# Mutations in a minibinder against ribosomal protein uL24

The surface that the binder covered on its target, large ribosomal subunit protein uL24, consisted mostly of loops, with short pieces of helix and strand. It offered exposed backbone, small nonpolar patches, and several amide and basic side chains. The binder, a protein of 82 residues, lay against it with its second and third helices.

Target sequence: MSRIKTHVKAGDQVEVIAGNHRGKKGKVLSVDAKKNQVVVEGVRVMKKTVRRSEENPEGGILDKDGPIHLSNVKKVG

Starting binder sequence: SLRARLRRRFERLYRRLSPRDKRHFIRAVRETVREAEGSGLVSLSDLEVVLFDYGDNGEPFSESEYLSVADVREIIHEVFLQ

Backbone model:
Amino acid sequence: MSRIKTHVKAGDQVEVIAGNHRGKKGKVLSVDAKKNQVVVEGVRVMKKTVRRSEENPEGGILDKDGPIHLSNVKKVG
Amino acid sequence: SLRARLRRRFERLYRRLSPRDKRHFIRAVRETVREAEGSGLVSLSDLEVVLFDYGDNGEPFSESEYLSVADVREIIHEVFLQ
Repeated sequence: MSRIKTHVKAGDQVEVIAGNHRGKKGKVLSVDAKKNQVVVEGVRVMKKTVRRSEENPEGGILDKDGPIHLSNVKKVG
Repeated sequence: SLRARLRRRFERLYRRLSPRDKRHFIRAVRETVREAEGSGLVSLSDLEVVLFDYGDNGEPFSESEYLSVADVREIIHEVFLQ
């Protein structure tokens, strides 16, 4: 059906050009072309609270890079 | 309802965005909806990525929550295209 074509790939250095993270730069960790999403190191760092439980006795706050929309980034250089 | 929740989050965010950010926000929303045309269902958690990009912090949608493309396009029209 649709062709999945992205202007960035994992390993690329990118700059966020729109949205709340505008001006931030980082290396692309992954691209989900089907969802038009990209994970950029250090751009959208989320705190994931994991409830301490029998299955996860090390619960607490974990840092995780979250996705942003592909249209909000450009390749640097 | 899911529709009412999405409309409220769109409207709340859209009201406070600058004209530049409104344009980028609408574009990203439309792109997300366009990718869902094949299935006819828009993942609300995928749409939420765009909401987060522009600073919305409403109650999260789950990965099992969807709206039809038609419903989302109606909300876009109701909120963005006045």

Binder helix 2 ran from the target loop spanning I17 to R22, past target H69, to target N36. Helix 3 met the same loop, along with target K35, Q37, R44, P67 to H69, and N72. All structures and effects on binding were computed, with an interface score standing in for experiment. Each candidate carried one mutation of the incumbent, the best design up to that point, and was judged against it.

Candidate 1. H24K, in helix 2, was predicted to be harmful. The histidine had rested against target A18, whereas the lysine variant could not be placed on the target with confidence. A flexible, charged chain may have been a poor substitute for a ring beside that small nonpolar residue. The starting design remained the incumbent.

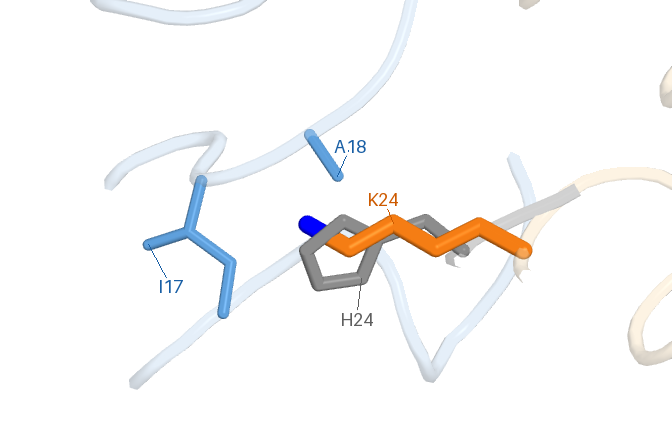
H24K is shown near target I17 and A18, with the old side chain gray, the new one orange and the target's residues blue. In every panel, a dashed line is a polar contact in that particular model; the text follows the consensus of the predictions, so the two can differ.

Candidate 2. A28I, a turn farther along helix 2, gave a poorer predicted binder. Alanine had sat against target H69, and with isoleucine the model found no reliable arrangement of the complex. Alanine lets a helix approach its partner closely, so the larger, branched side chain probably lacked room.

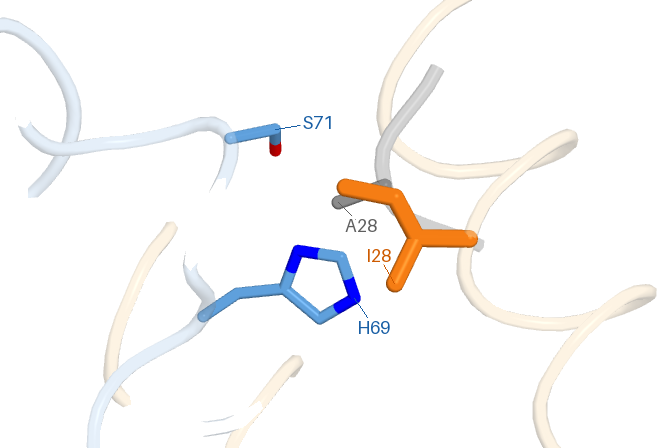
A28I is shown beside target H69 and S71.

Candidate 3. With V49T, in helix 3, the design was less likely to bind, by the model. Valine had nestled among target Q37, P67 and I68, but the mutant's placement was uncertain. Threonine has nearly the same shape, with a hydroxyl in place of a methyl, which suggested that this site needed nonpolar character as well as fit.

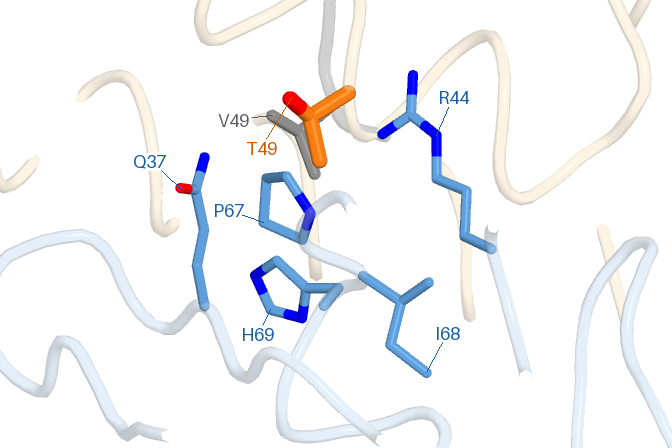
V49T is shown among target Q37, R44, P67, I68 and H69.

Candidate 4. H24A was inferior by the score. It removed the ring that had covered target A18, and no dependable complex emerged. Since both a long charged side chain and a short neutral one had fallen short of histidine, the ring's shape plausibly mattered. The starting design still stood.

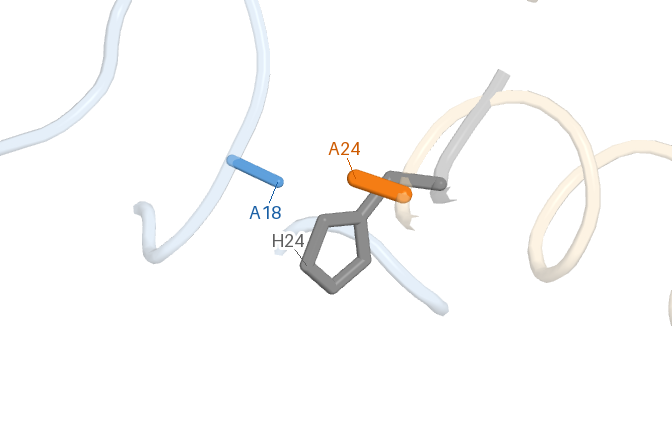
H24A is shown next to target A18.

Candidate 5. Y54F, in helix 3, gave a better predicted binder. Tyrosine had touched target G19 and hydrogen-bonded to target N72. Phenylalanine gave up that bond but lay against target A18, G19 and N72, while binder D21 gained a hydrogen bond to the backbone of target G19. Without its hydroxyl, the ring apparently settled more fully onto the loop. This candidate became the incumbent.

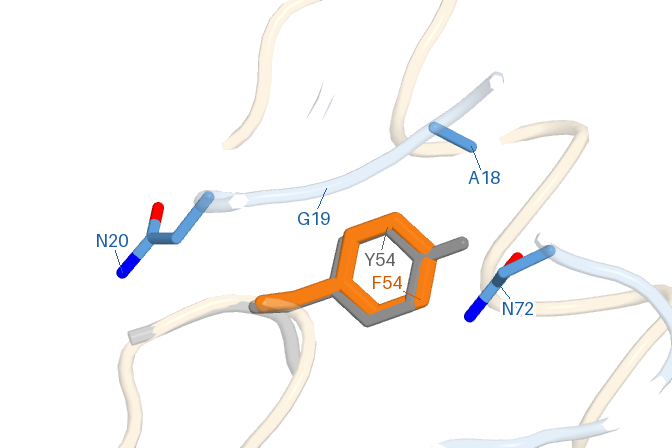
Y54F is shown with target A18, G19, N20 and N72.

Candidate 6. R20S, in helix 2, was predicted to be harmless, with no real gain. Arginine had hydrogen-bonded to the backbone of target I17 and leaned on target R22, bringing like charges together. Serine made no lasting contact. Relief from repulsion may have offset the lost interactions, and the incumbent kept its arginine.

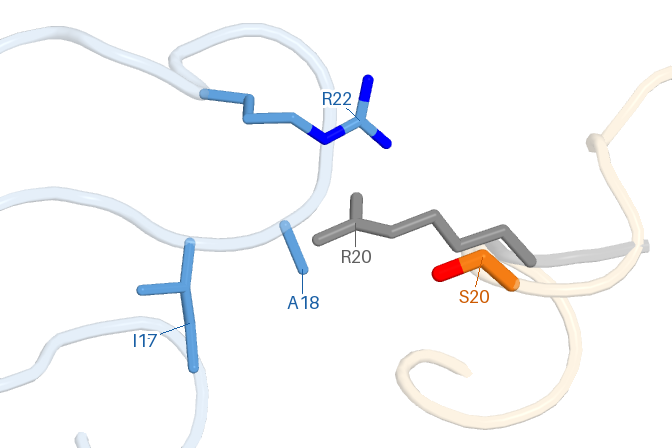
R20S is shown near target I17, A18 and R22.

Candidate 7. E35S, in helix 2, was superior by the score. Glutamate had only grazed target K34 and N36, whereas serine formed a hydrogen bond to N36. Hydrogen bonds involving backbone also appeared between binder A28 and target H69, and between binder E31 and target N36. The shorter side chain seemed to let the helix seat more closely. E35S was carried forward with Y54F.

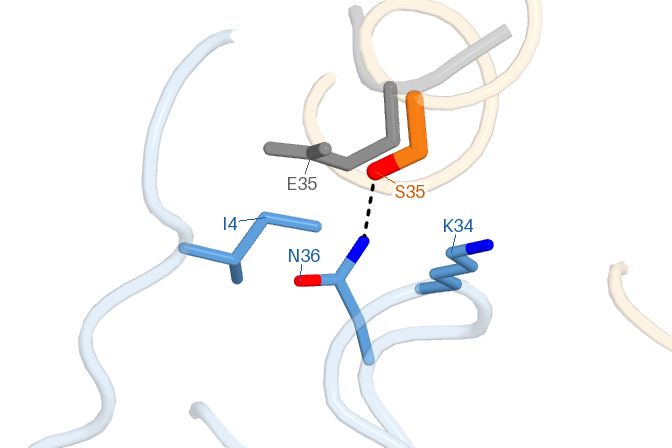
E35S is shown with target I4, K34 and N36.

Candidate 8. F54R made the design far less likely to bind, by the model. Phenylalanine had covered target A18, G19 and N72, and the arginine variant had no trustworthy binding mode. This patch probably suited a flat nonpolar ring much better than a flexible cation, which is costly to remove from water.

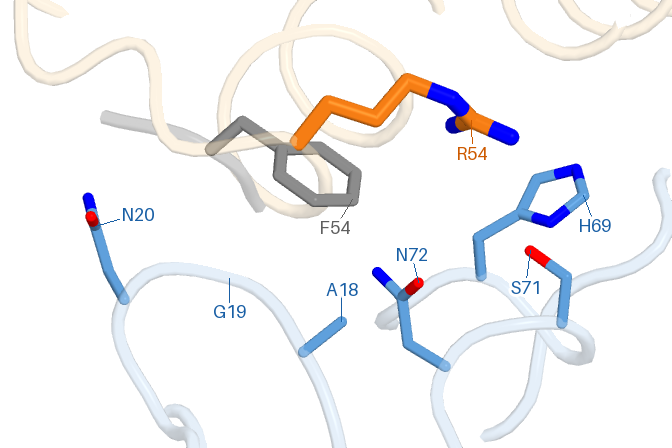
F54R is shown among target A18, G19, N20, H69, S71 and N72.

Candidate 9. D21Y, in helix 2, was predicted to be very harmful. Aspartate had hydrogen-bonded to the backbone of target G19, but with tyrosine the model could not settle where the binder belonged. The bulky ring may have crowded the loop, and the mutation also removed a negative charge near target R22.

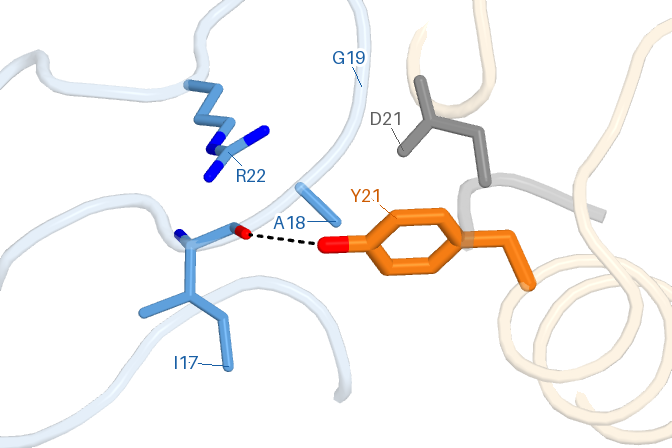
D21Y is shown beside target I17, A18, G19 and R22.

Candidate 10. F54W produced a poorer predicted binder. Tryptophan still met target A18 and G19 but no longer N72. Binder R20 lost its hydrogen bond to target I17 and its packing against target R22, and binder D21 exchanged its bond to target G19 for a salt bridge with R22. The larger ring appeared to disturb how neighboring binder residues met the loop, and phenylalanine stayed.

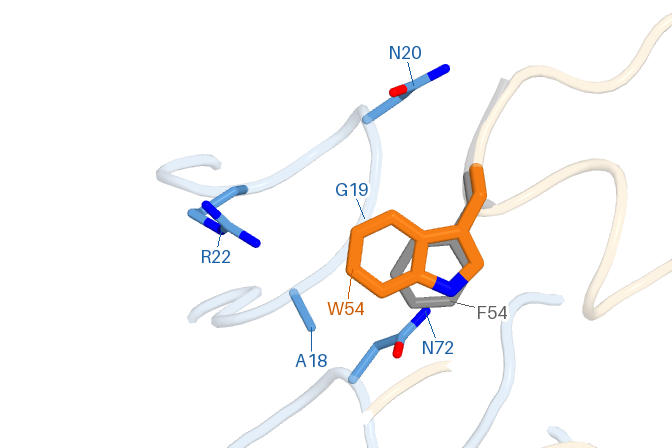
F54W is shown with target A18, G19, N20, R22 and N72.

Candidate 11. D53E, in helix 3, was about level with the incumbent by the score. Like aspartate, glutamate made a backbone-to-backbone hydrogen bond with target N20, touched target I68, and hydrogen-bonded to target N72 and the H69 backbone. It added packing against N72, and binder R27 came to rest on target S71. However, binder F54 lost contact with N72, and the backbone hydrogen bonds at binder A28 and E31 disappeared. Gains and losses seemed to cancel, and aspartate was retained.

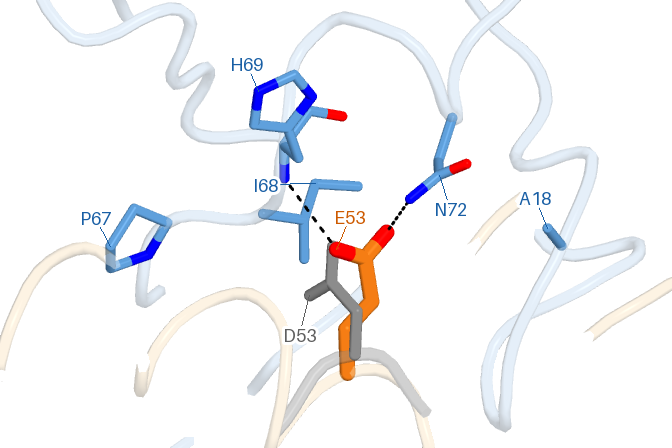
D53E is shown among target A18, P67, I68, H69 and N72.

Candidate 12. R20Q left the design about as likely to bind, by the model. Glutamine merely brushed target I17 and R22, where arginine had made firmer contacts. Elsewhere, binder D21 gained a salt bridge with target R22, and binder R27 packed against target S71 and hydrogen-bonded to its backbone. As with serine, the arginine's contacts looked dispensable, but the incumbent did not change.

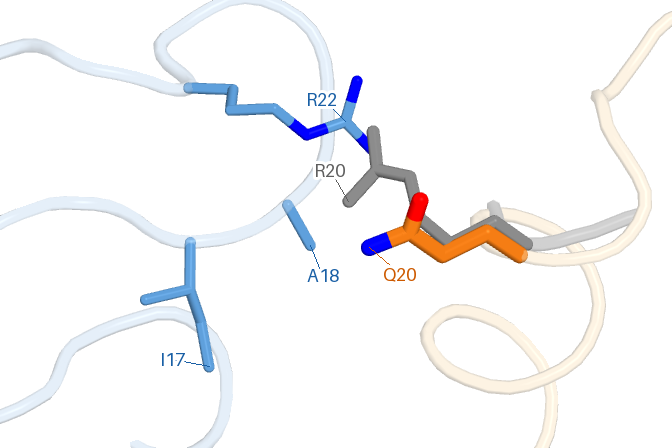
R20Q is shown near target I17, A18 and R22.

Candidate 13. D53Y was far inferior by the score. Aspartate had linked target N20, I68, H69 and N72, and the tyrosine variant yielded no credible docked structure. A large aromatic side chain presumably could neither fit the space nor reproduce the hydrogen bonds of a carboxylate.

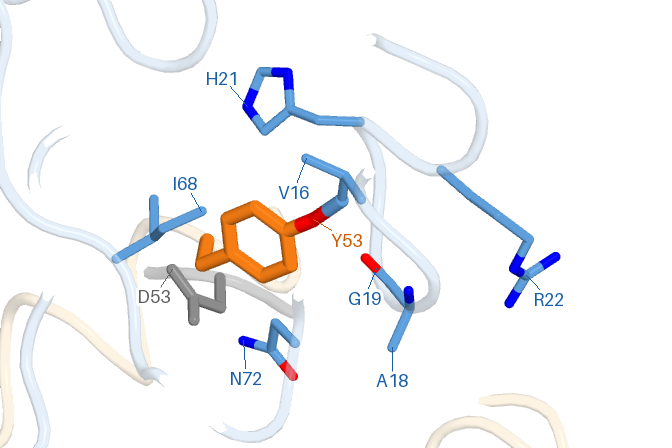
D53Y is shown with target residues including A18, G19, R22, I68 and N72.

Candidate 14. D53N gave a much poorer predicted binder. Asparagine kept the backbone bond with target N20 and the contact with target I68, but lost the hydrogen bonds to target N72 and the H69 backbone. It is close to aspartate in size, yet is neutral and replaces an accepting oxygen with a donating NH2 group. Together with the tolerance of glutamate, this pointed to the carboxylate as the important feature.

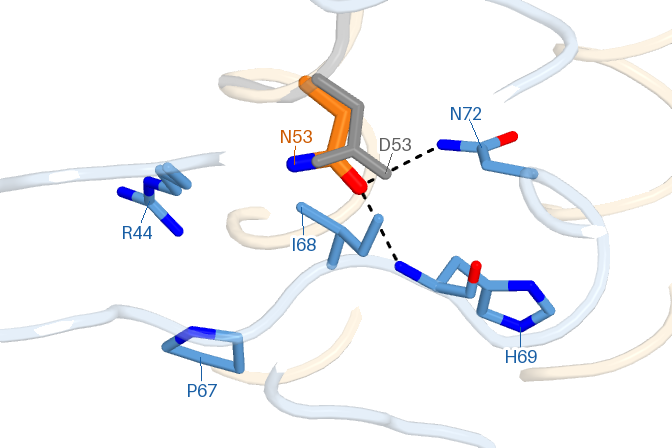
D53N is shown among target R44, P67, I68, H69 and N72.

Candidate 15. F54Y, which restored the starting residue, was predicted to be harmful. Tyrosine regained its hydrogen bond to target N72 but packed only against G19, and binder D21 lost its bond to that glycine's backbone. The preference for phenylalanine therefore held with binder S35 present, again suggesting that broader packing outweighed the hydroxyl's bond.

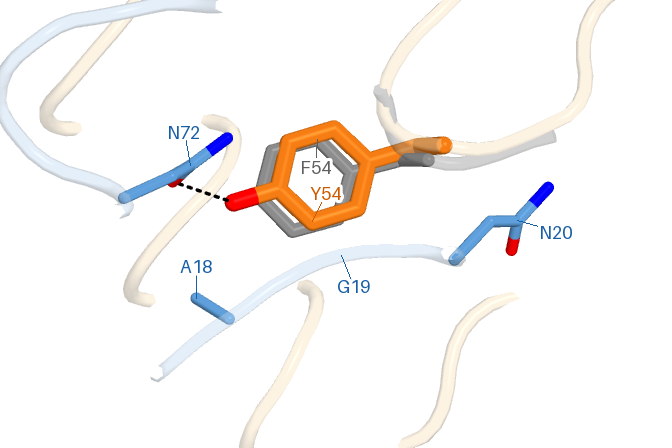
F54Y is shown with target A18, G19, N20 and N72.

Candidate 16. With E31I, in helix 2, the design was more likely to bind, by the model. Glutamate had touched target H69 and shared a backbone hydrogen bond with target N36. Isoleucine lost that bond but packed against both residues. A branched hydrocarbon probably filled this space without the cost of partly burying a charge. E31I joined Y54F and E35S in the incumbent.

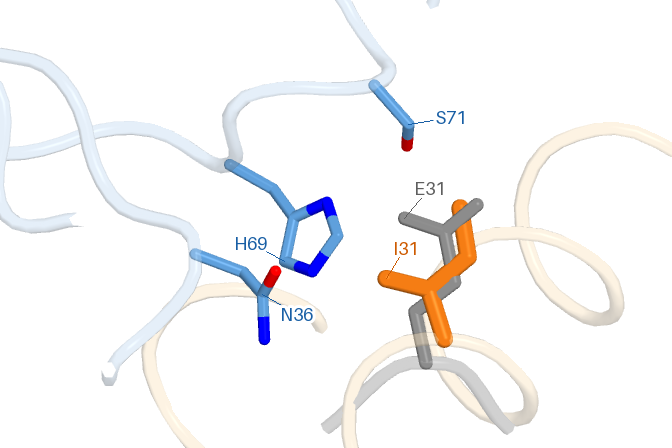
E31I is shown beside target N36, H69 and S71.

Candidate 17. R27V, in helix 2, was inferior by the score. Arginine and valine each made only glancing contact with target S71, so the contacts did not explain the difference. One possibility was that valine, which favors helices less than arginine does, made helix 2 less stable.

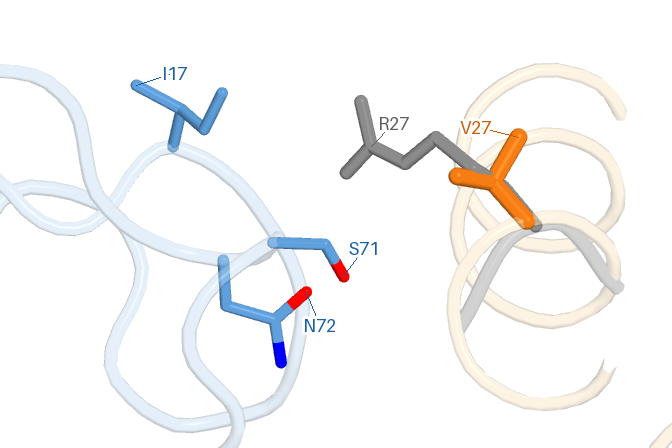
R27V is shown near target I17, S71 and N72.

Candidate 18. D21T was predicted to be strongly harmful. In this incumbent, aspartate only skimmed target G19, yet the threonine variant could not be reliably positioned. So slight a contact did not account for so large an effect. Because tyrosine had also fared badly, the negative charge near target R22 may have mattered even without a steady salt bridge.

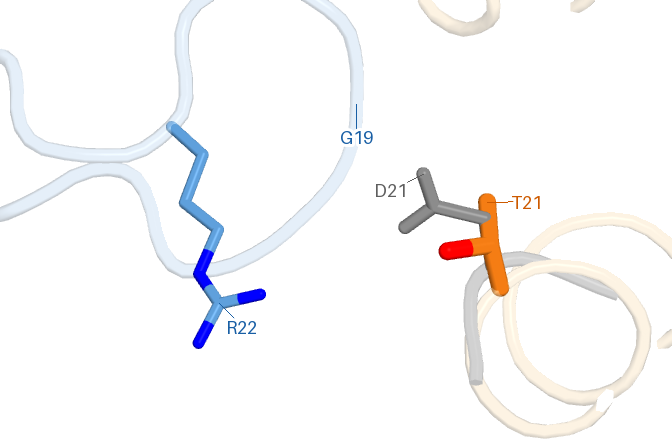
D21T is shown next to target G19 and R22.

Candidate 19. R27S yielded a poorer predicted binder. Arginine's faint contact with target S71 gave way to no persistent contact, although binder D21 gained a salt bridge with target R22. Again the contacts offered little explanation. Serine, like valine, lacks arginine's reach, charge and helix preference, any of which might have contributed. Arginine was kept.

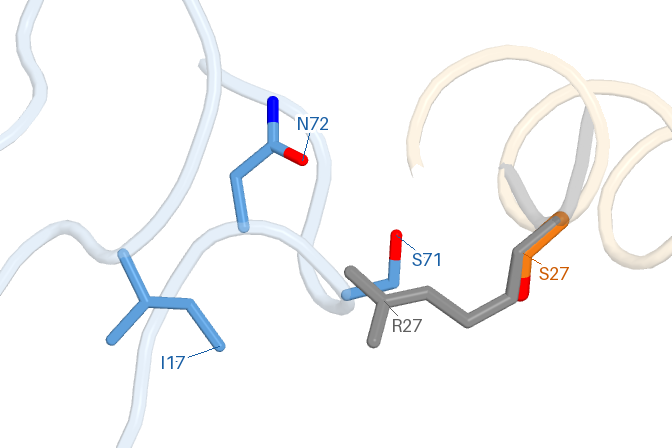
R27S is shown near target I17, S71 and N72.

The best design overall was candidate 16, which combined E31I, E35S and Y54F. It was a far better predicted binder than the starting design, and its interface was modelled with confidence.

Final binder sequence: SLRARLRRRFERLYRRLSPRDKRHFIRAVRITVRSAEGSGLVSLSDLEVVLFDFGDNGEPFSESEYLSVADVREIIHEVFLQ

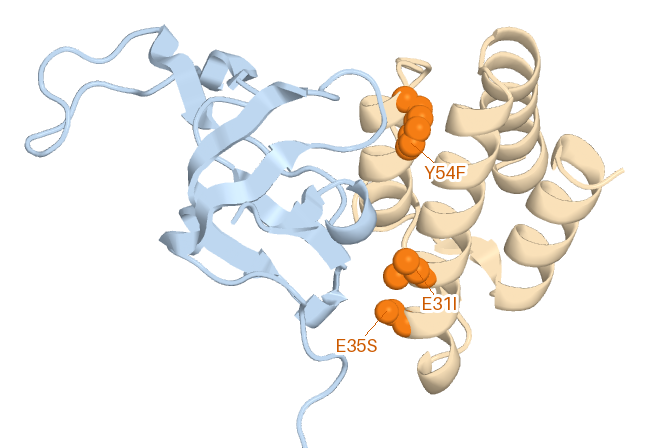
The final complex is shown with the target pale blue, the binder pale orange and the side chains that differ from the start as orange spheres.

On helix 3, the predictions favored a carboxylate at binder position 53, either aspartate or glutamate, to hydrogen-bond with target N72 and the backbone of H69. Beside it they favored nonpolar packing: phenylalanine at 54 over target A18, G19 and N72, and valine at 49 against target Q37, P67 and I68. The final model also paired binder D46 with target K35 in a salt bridge, binder F52 with target R44, and binder V50 and helix 2's T32 with target H69, although no candidate tested those positions.

On helix 2, the predictions favored aspartate at binder position 21 near target G19 and R22, histidine at 24 on target A18, and a small alanine at 28 against target H69. Farther along, they preferred nonpolar isoleucine at 31 against target N36 and H69, and a short, hydrogen-bonding serine at 35 facing N36. Arginine was preferred at 27 for unclear reasons, while position 20 tolerated both polar replacements tried.

The changes to avoid, by the model, were losing the acid at binder positions 21 or 53, adding bulk at 28, removing the ring at 24, introducing polarity at 49, and placing a larger or more polar side chain at 54. Hydrogen bonds were not equally valuable on this surface: those of the carboxylate at 53 appeared central, whereas those at 31 and 54 could be traded for nonpolar packing with a predicted gain.